A nanobody against a Mucilaginibacter transcriptional repressor

A tryptophan stands out from a helix of this Mucilaginibacter transcriptional repressor, offering a broad aromatic face with acidic residues on one side and lysines and a short loop on the other.

Target: MNYQTQIHRASKSRLTEKQKEYNRVNDLIVEFINTLTDTKDAEFLWLEITKKGYKMSITSFYSRLKKLVEAGLIIKIHVANNKFVYKSTLY

Starting nanobody: EVQLVESGGGLVQPGGSLTLSCAASGSISSLALTAWYRQAPGKKRELVAGIFRNGNPIYMDSVKGRFTISRDNAKNSVYLQMNSLRAEDTAVYYCAAQAPSSESDMDYWGQGTLVTVSS

Computed backbone of the complex, before any changes:
Amino acid sequence: MNYQTQIHRASKSRLTEKQKEYNRVNDLIVEFINTLTDTKDAEFLWLEITKKGYKMSITSFYSRLKKLVEAGLIIKIHVANNKFVYKSTLY
Amino acid sequence: EVQLVESGGGLVQPGGSLTLSCAASGSISSLALTAWYRQAPGKKRELVAGIFRNGNPIYMDSVKGRFTISRDNAKNSVYLQMNSLRAEDTAVYYCAAQAPSSESDMDYWGQGTLVTVSS
């Protein structure tokens, strides 16, 4: 007589543990960038994230930044020939 | 596959200078990152400096202004110029690199070269 029969119809099986961790790290990258009041290049950001214990290749990090820019969560600025910096949307 | 060979280590007095070289057997210009790590006795290996494929360098804070990383594509080599050396710079120095396809870790490591800074 327990009506707590869980009928959970959500598509939770579409998010694996790896996908959840990927999203958490992206959120941390955005949070870190939001603490900065200036612009930084990708290599600086990669080093700081790596120091915090989030290990990834620079190639994977470039891919994450691209997705975060496309999602409108951070801003990419072209500053010179093939040089780009990133900034928070808050400033 | 890339093989990395370090050279240039040695004994130097505090305040002295030393140049480390890392020669690569494959094309160094195609690597996403080439970097120097160091490991002091009883400590974990740590990043010291790196140079990305685009030529942009990075440094840990304790070596900024004293160390300079550079790359010579014609000689297929990366260099670490170490100036104003201190006792705490004593370590085995390793050259390491990431392939463009790498997802998380350094793919290639050299065998290391010892730097001793002692008065």

Every structure and outcome here comes from computer prediction, and nothing has been measured in a laboratory. Numbering runs sequentially along each chain, without an antibody scheme.

The tryptophan is target Trp46, initially covered by binder Leu33 in CDR1 and Phe52 and Ile58 in CDR2. Binder Asn54 and Asn56, also in CDR2, hydrogen bond to the acidic patch of target Asp41 and Glu43, while CDR3 follows target Ser57 to Ser60. Each mutant is compared with its parent, the best design so far, and its replacements are kept only if it improves.

With Leu33→Ile/Asn54→Ile/Pro100→His, predicted binding is much weaker. In the parent, these residues respectively touch target Trp46, hydrogen bond to Glu43 and bond through the backbone to Thr59. The mutant cannot be placed reliably, so its own contacts are unknown.

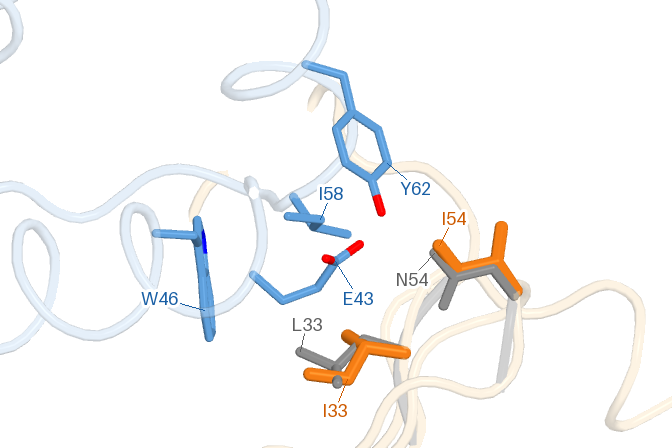
Asn54→Ile/Leu33→Ile is overlaid on the parent's pose, with old side chains gray, new ones orange, and target residues, including Glu43 and Trp46, blue. In every panel, a dashed line is a polar contact in that particular model; the text goes by what most predictions agree on, which may be fewer bonds.

Asn54→Ser/Glu103→Tyr also makes predicted binding far weaker, leaving no dependable pose. Serine may fall short of target Glu43. Binder Glu103 holds target Ser57 and Ser60 through its backbone, so those bonds do not explain why its side chain would matter.

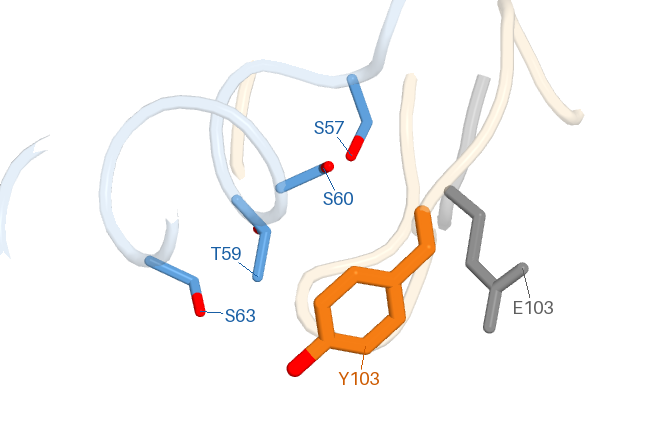
Glu103→Tyr is shown near target Ser57, Thr59 and Ser60.

For Leu33→Phe/Glu103→Ile/Ser104→Ala, predicted binding is much weaker. The complex is uncertain, but phenylalanine may fit target Trp46 less well than leucine. The other replacements could disturb CDR3, although binder Ser104 only grazes the target loop.

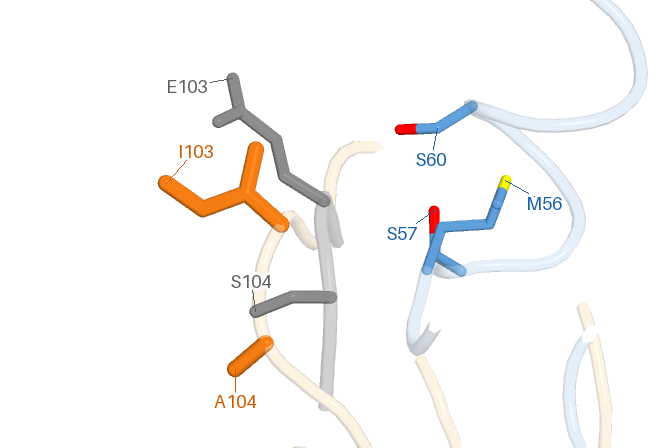
Glu103→Ile/Ser104→Ala is overlaid on the parent's pose beside target Met56, Ser57 and Ser60.

Asn56→Gln/Ile58→Val gives stronger predicted binding and becomes the parent. Glutamine keeps the hydrogen bond to target Asp41 and rests on Glu43 without bonding to it. The smaller valine stays on target Leu47 but leaves Trp46. In the binder's framework, Leu47 now meets target Trp46, and Asp61 forms a salt bridge with target Lys51. The gain may come from this reseating, though neither replacement is tested alone.

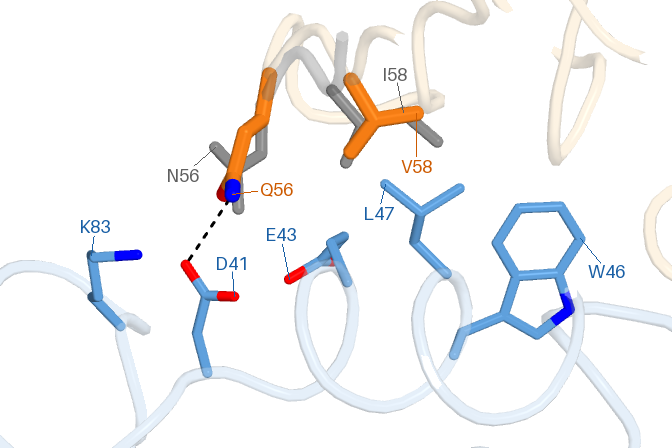
Asn56→Gln/Ile58→Val is shown with target Asp41, Glu43, Trp46 and Leu47.

Phe52→His/Val58→Asn leaves predicted binding far weaker, with no trustworthy placement. The parent's Phe52 lies against target Glu43, Trp46 and Ile58, and its Val58 against target Leu47. Polar side chains probably suit this largely greasy surface poorly, since burying them costs hydrogen bonds to water.

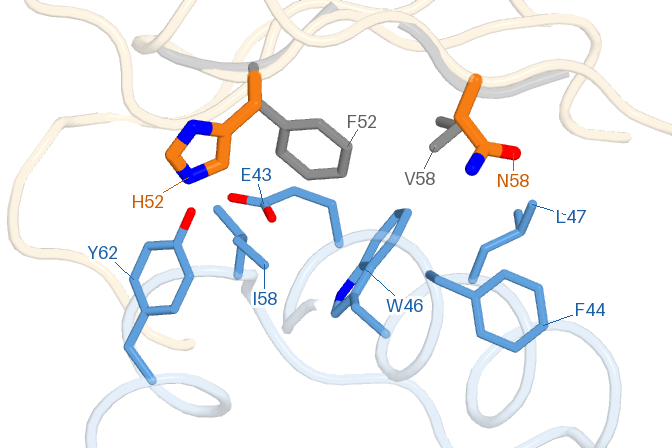
Phe52→His/Val58→Asn is overlaid on the parent's pose near target Trp46, Leu47 and Ile58.

After Tyr59→Phe/Pro100→Asn, predicted binding is much weaker and the pose unresolved. Binder Tyr59 only brushes target Leu47, whereas the Pro100 backbone bonds to target Thr59. Asparagine has the same carbonyl but lacks the proline ring, which may hold CDR3 in shape.

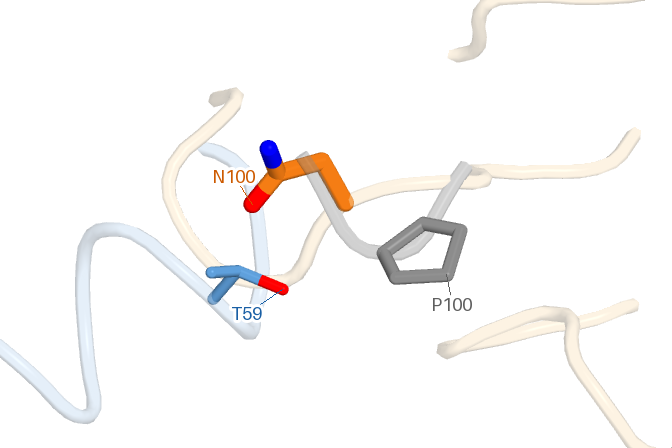
Pro100→Asn is overlaid on the parent's pose beside target Thr59.

The Leu33→Tyr/Pro100→Ala mutant has far weaker predicted binding. No reliable structure emerges, but tyrosine could crowd target Trp46 where leucine fits, and alanine could loosen the backbone facing target Thr59.

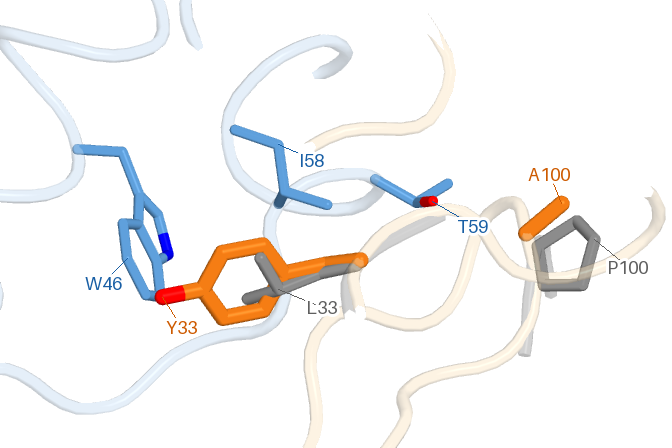
Leu33→Tyr/Pro100→Ala is overlaid on the parent's pose with target Trp46, Ile58 and Thr59.

With Phe52→Tyr/Ala99→Val/Pro100→Gly, predicted binding is again much weaker, and the docking is uncertain. Tyrosine adds a hydroxyl to the ring that meets target Trp46 and Ile58. Valine adds bulk where alanine skims target Thr59, and glycine frees the adjoining backbone. Any of these could be responsible.

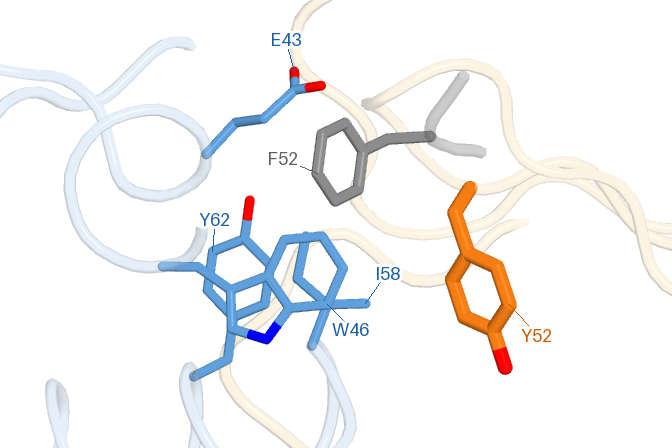
Phe52→Tyr is shown among target Glu43, Trp46, Ile58 and Tyr62.

Phe52→Leu/Tyr59→Ala/Ser104→Lys weakens predicted binding greatly, with no settled pose. Leucine is hydrophobic but lacks a flat ring to lay against target Trp46. Removing the binder's Tyr59 ring might unsettle CDR2, and lysine might shift position 104, which in this parent bonds backbone to backbone with target Ser57.

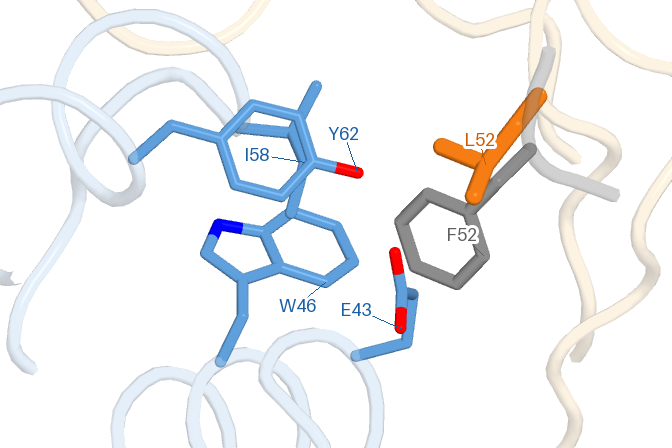
Phe52→Leu is shown with target Glu43, Trp46 and Ile58.

For Leu33→Met/Gln98→Trp/Ser104→His, predicted binding is far weaker. The parent's Gln98 lies on target Ser57 and hydrogen bonds to the backbone of target Ile58, a spot where tryptophan may be too large. The other replacements alter partners of target Trp46 and Ser57, and no convincing pose separates the effects.

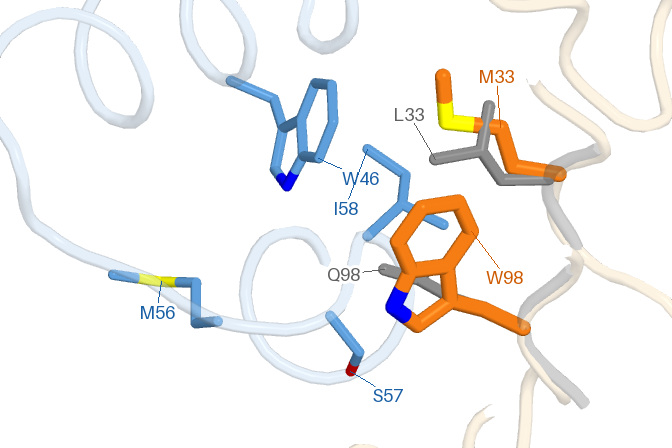
Gln98→Trp/Leu33→Met is overlaid on the parent's pose near target Trp46, Ser57 and Ile58.

Gln56→Tyr/Gln98→Leu yields much weaker predicted binding and an undetermined pose. Leucine's side chain cannot hydrogen bond to the backbone of target Ile58, and a rigid tyrosine may not reach target Asp41 as glutamine does.

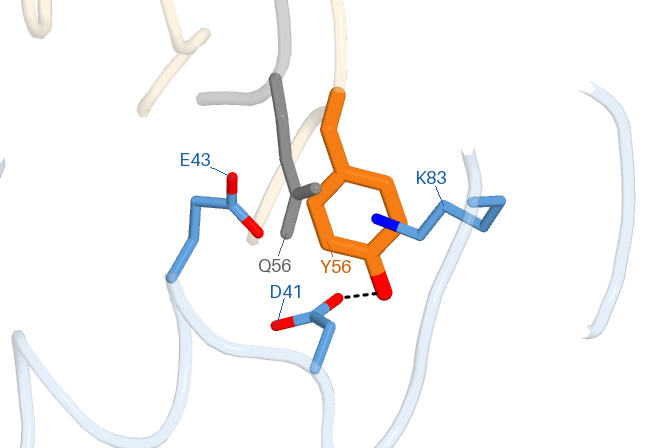
Gln56→Tyr is shown beside target Asp41, Glu43 and Lys83.

With Asn54→Ser/Asp105→Tyr, predicted binding is stronger, and both replacements are carried forward. Aspartate hardly reaches target Lys55, whereas tyrosine lies against Lys55 and Met56, whose long side chains suit an aromatic ring. Position 54 goes from a glancing touch on target Glu43 to no lasting contact, so the new packing is the likelier cause. Serine at 54, seen earlier in a much weaker mutant, is evidently tolerated here.

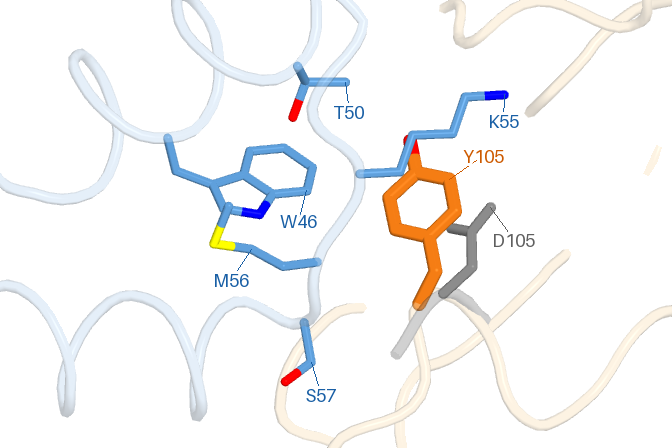
Asp105→Tyr is shown with target Thr50, Lys55 and Met56.

Val58→Tyr/Glu103→Lys makes predicted binding much weaker. Binder Tyr58 reaches target Trp46 as well as Leu47, and Tyr105 gains target Trp46 and Thr50. However, binder Leu47 leaves Trp46, and Gln56 loses target Asp41 and Glu43. Position 103 only skims target Ser57 and Ser60 before and after, so the bulky ring at 58 probably displaces more useful contacts than it adds.

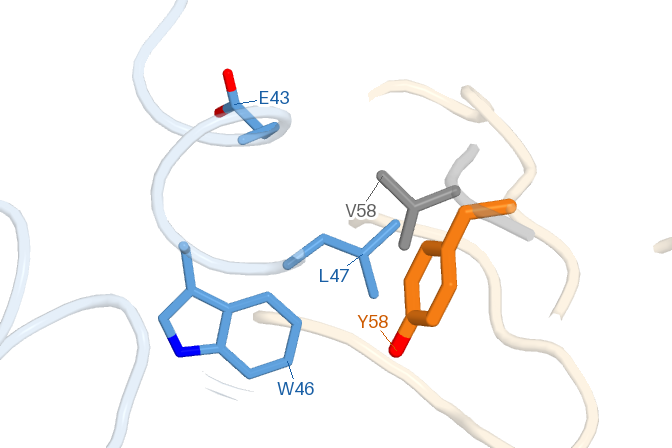
Val58→Tyr is shown against target Glu43, Trp46 and Leu47.

After Phe52→His/Tyr105→Thr, predicted binding is far weaker, without a credible pose. Histidine puts a smaller, more polar ring beside target Trp46, and threonine is probably too short to cover target Lys55 and Met56.

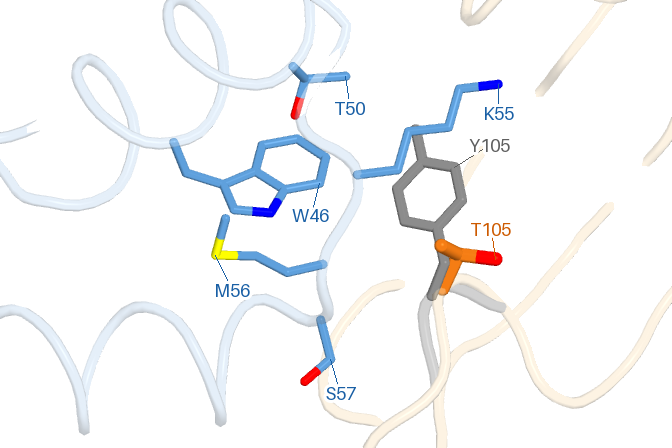
Tyr105→Thr is overlaid on the parent's pose beside target Lys55 and Met56.

Phe52→Val/Val58→Asn likewise gives much weaker predicted binding and no clear placement. Shrinking one hydrophobic side chain and making the other polar plausibly strips the cover from target Trp46, Leu47 and Ile58.

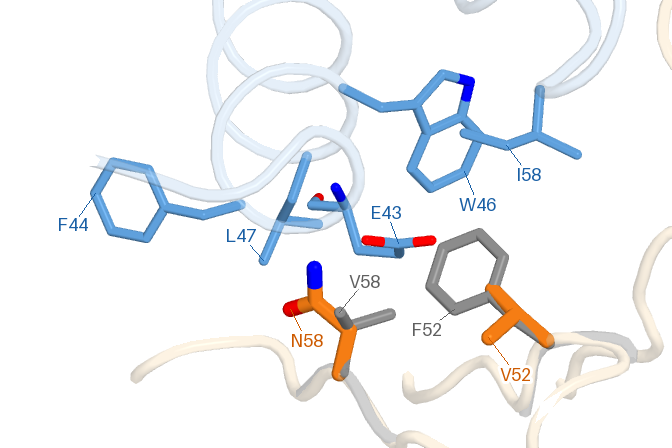
Phe52→Val/Val58→Asn is overlaid on the parent's pose with target Trp46, Leu47 and Ile58.

For Val58→Tyr/Gln98→Glu/Glu103→Lys, predicted binding is weaker. Tyr58 again reaches target Trp46 while binder Leu47 and Gln56 lose their contacts, although Leu33 gains target Ile58. Glu98 keeps glutamine's contacts with target Ser57 and Ile58. The drop is smaller than with Val58→Tyr/Glu103→Lys alone, suggesting that glutamate helps in this setting.

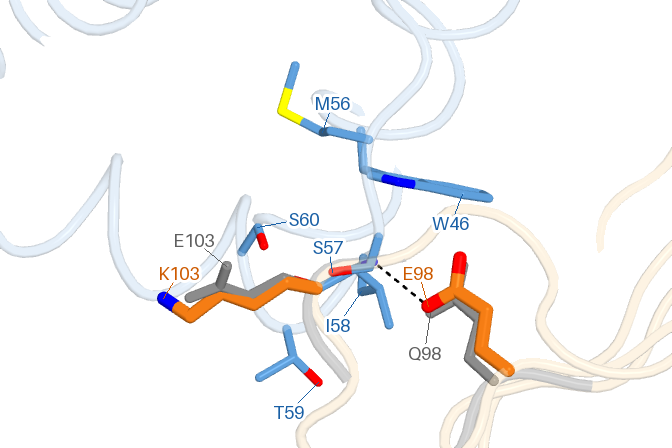
Gln98→Glu/Glu103→Lys is shown along target Ser57, Ile58 and Ser60.

Gln56→Arg/Gln98→Glu/Glu103→Lys strengthens predicted binding, making this mutant the parent. Arginine turns the hydrogen bond with target Asp41 into a salt bridge and still rests on Glu43. Glu98 keeps its contacts, and its carboxylate may accept the backbone hydrogen bond from target Ile58 better than an amide. Lys103 stays peripheral, and binder Pro100 loses its bond to target Thr59. Charge pairing, with Val58 retained, plausibly explains the gain, though no replacement is isolated.

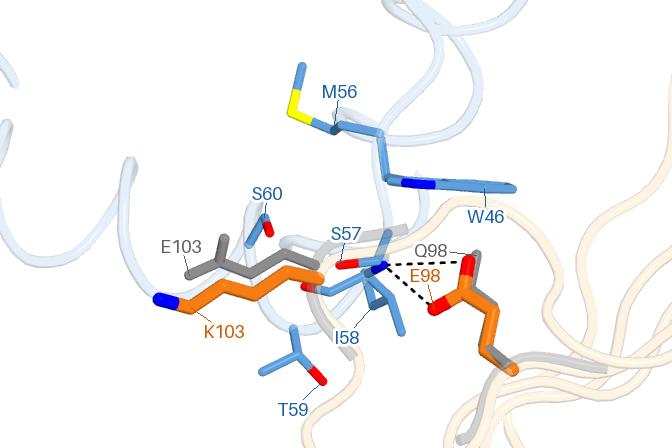
Gln98→Glu/Glu103→Lys is shown near target Trp46 and Met56 through Ser60.

With Tyr59→Phe/Glu98→Lys, predicted binding is much weaker and the complex poorly defined. Binder Tyr59 has little contact with target Leu47, so suspicion falls on lysine, whose side chain cannot accept a hydrogen bond from the backbone of target Ile58.

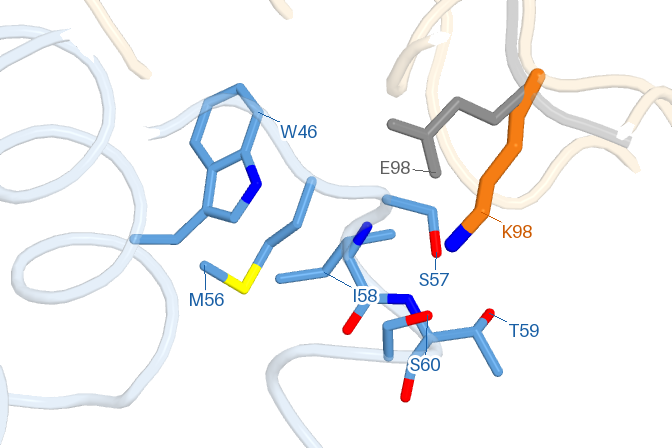
Glu98→Lys is overlaid on the parent's pose beside target Ser57 and Ile58.

Arg56→Gly/Ser104→Ala results in weaker predicted binding. Glycine gives up the salt bridge to target Asp41 and the packing on Glu43, while position 104 stays at the edge of target Ser57. The missing arginine is the likelier cause.

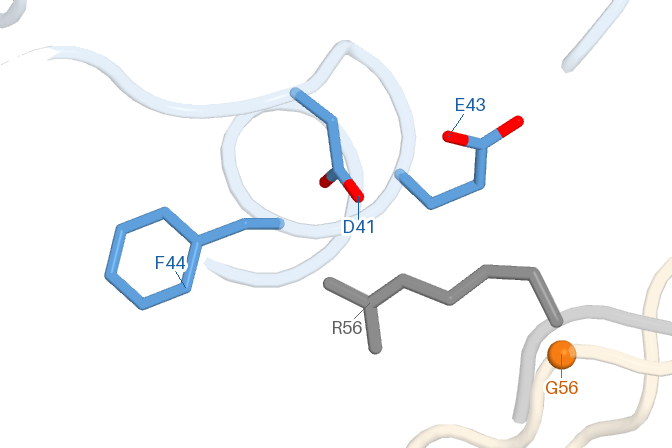
Arg56→Gly is shown with target Asp41, Glu43 and Phe44.

The best design carries Asn54→Ser/Asn56→Arg/Ile58→Val/Gln98→Glu/Glu103→Lys/Asp105→Tyr. Its predicted binding is far stronger than the starting nanobody's, and its interface is modelled with confidence.

Final nanobody: EVQLVESGGGLVQPGGSLTLSCAASGSISSLALTAWYRQAPGKKRELVAGIFRSGRPVYMDSVKGRFTISRDNAKNSVYLQMNSLRAEDTAVYYCAAEAPSSKSYMDYWGQGTLVTVSS

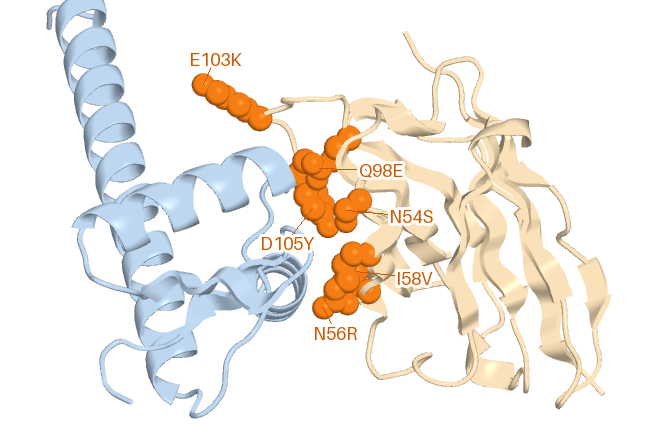
The whole final complex shows the target in pale blue and the binder in pale orange, with side chains that differ from the start as orange spheres.

The predictions favor a binder that surrounds target Trp46 with hydrophobic side chains: Leu33, framework Leu47 and Phe52, with a compact Val58 on target Glu43 and Leu47. Complementary charges flank this core, binder Arg56 pairing with target Asp41 and binder Asp61 with target Lys51, which binder Met60 also touches. Along the target loop and the helix after it, they favor a hydrogen bond acceptor such as Glu98 facing the backbone of target Ile58, the binder's Ser102 backbone on target Ser57, and an aromatic Tyr105 over target Lys55 and Met56.

They disfavor tyrosine or asparagine at binder position 58, and hydrophobic or positive side chains at 98. Every mutant that alters Leu33, Phe52 or Pro100 has much weaker predicted binding, so these are best kept, with the caution that each is only ever replaced alongside other residues.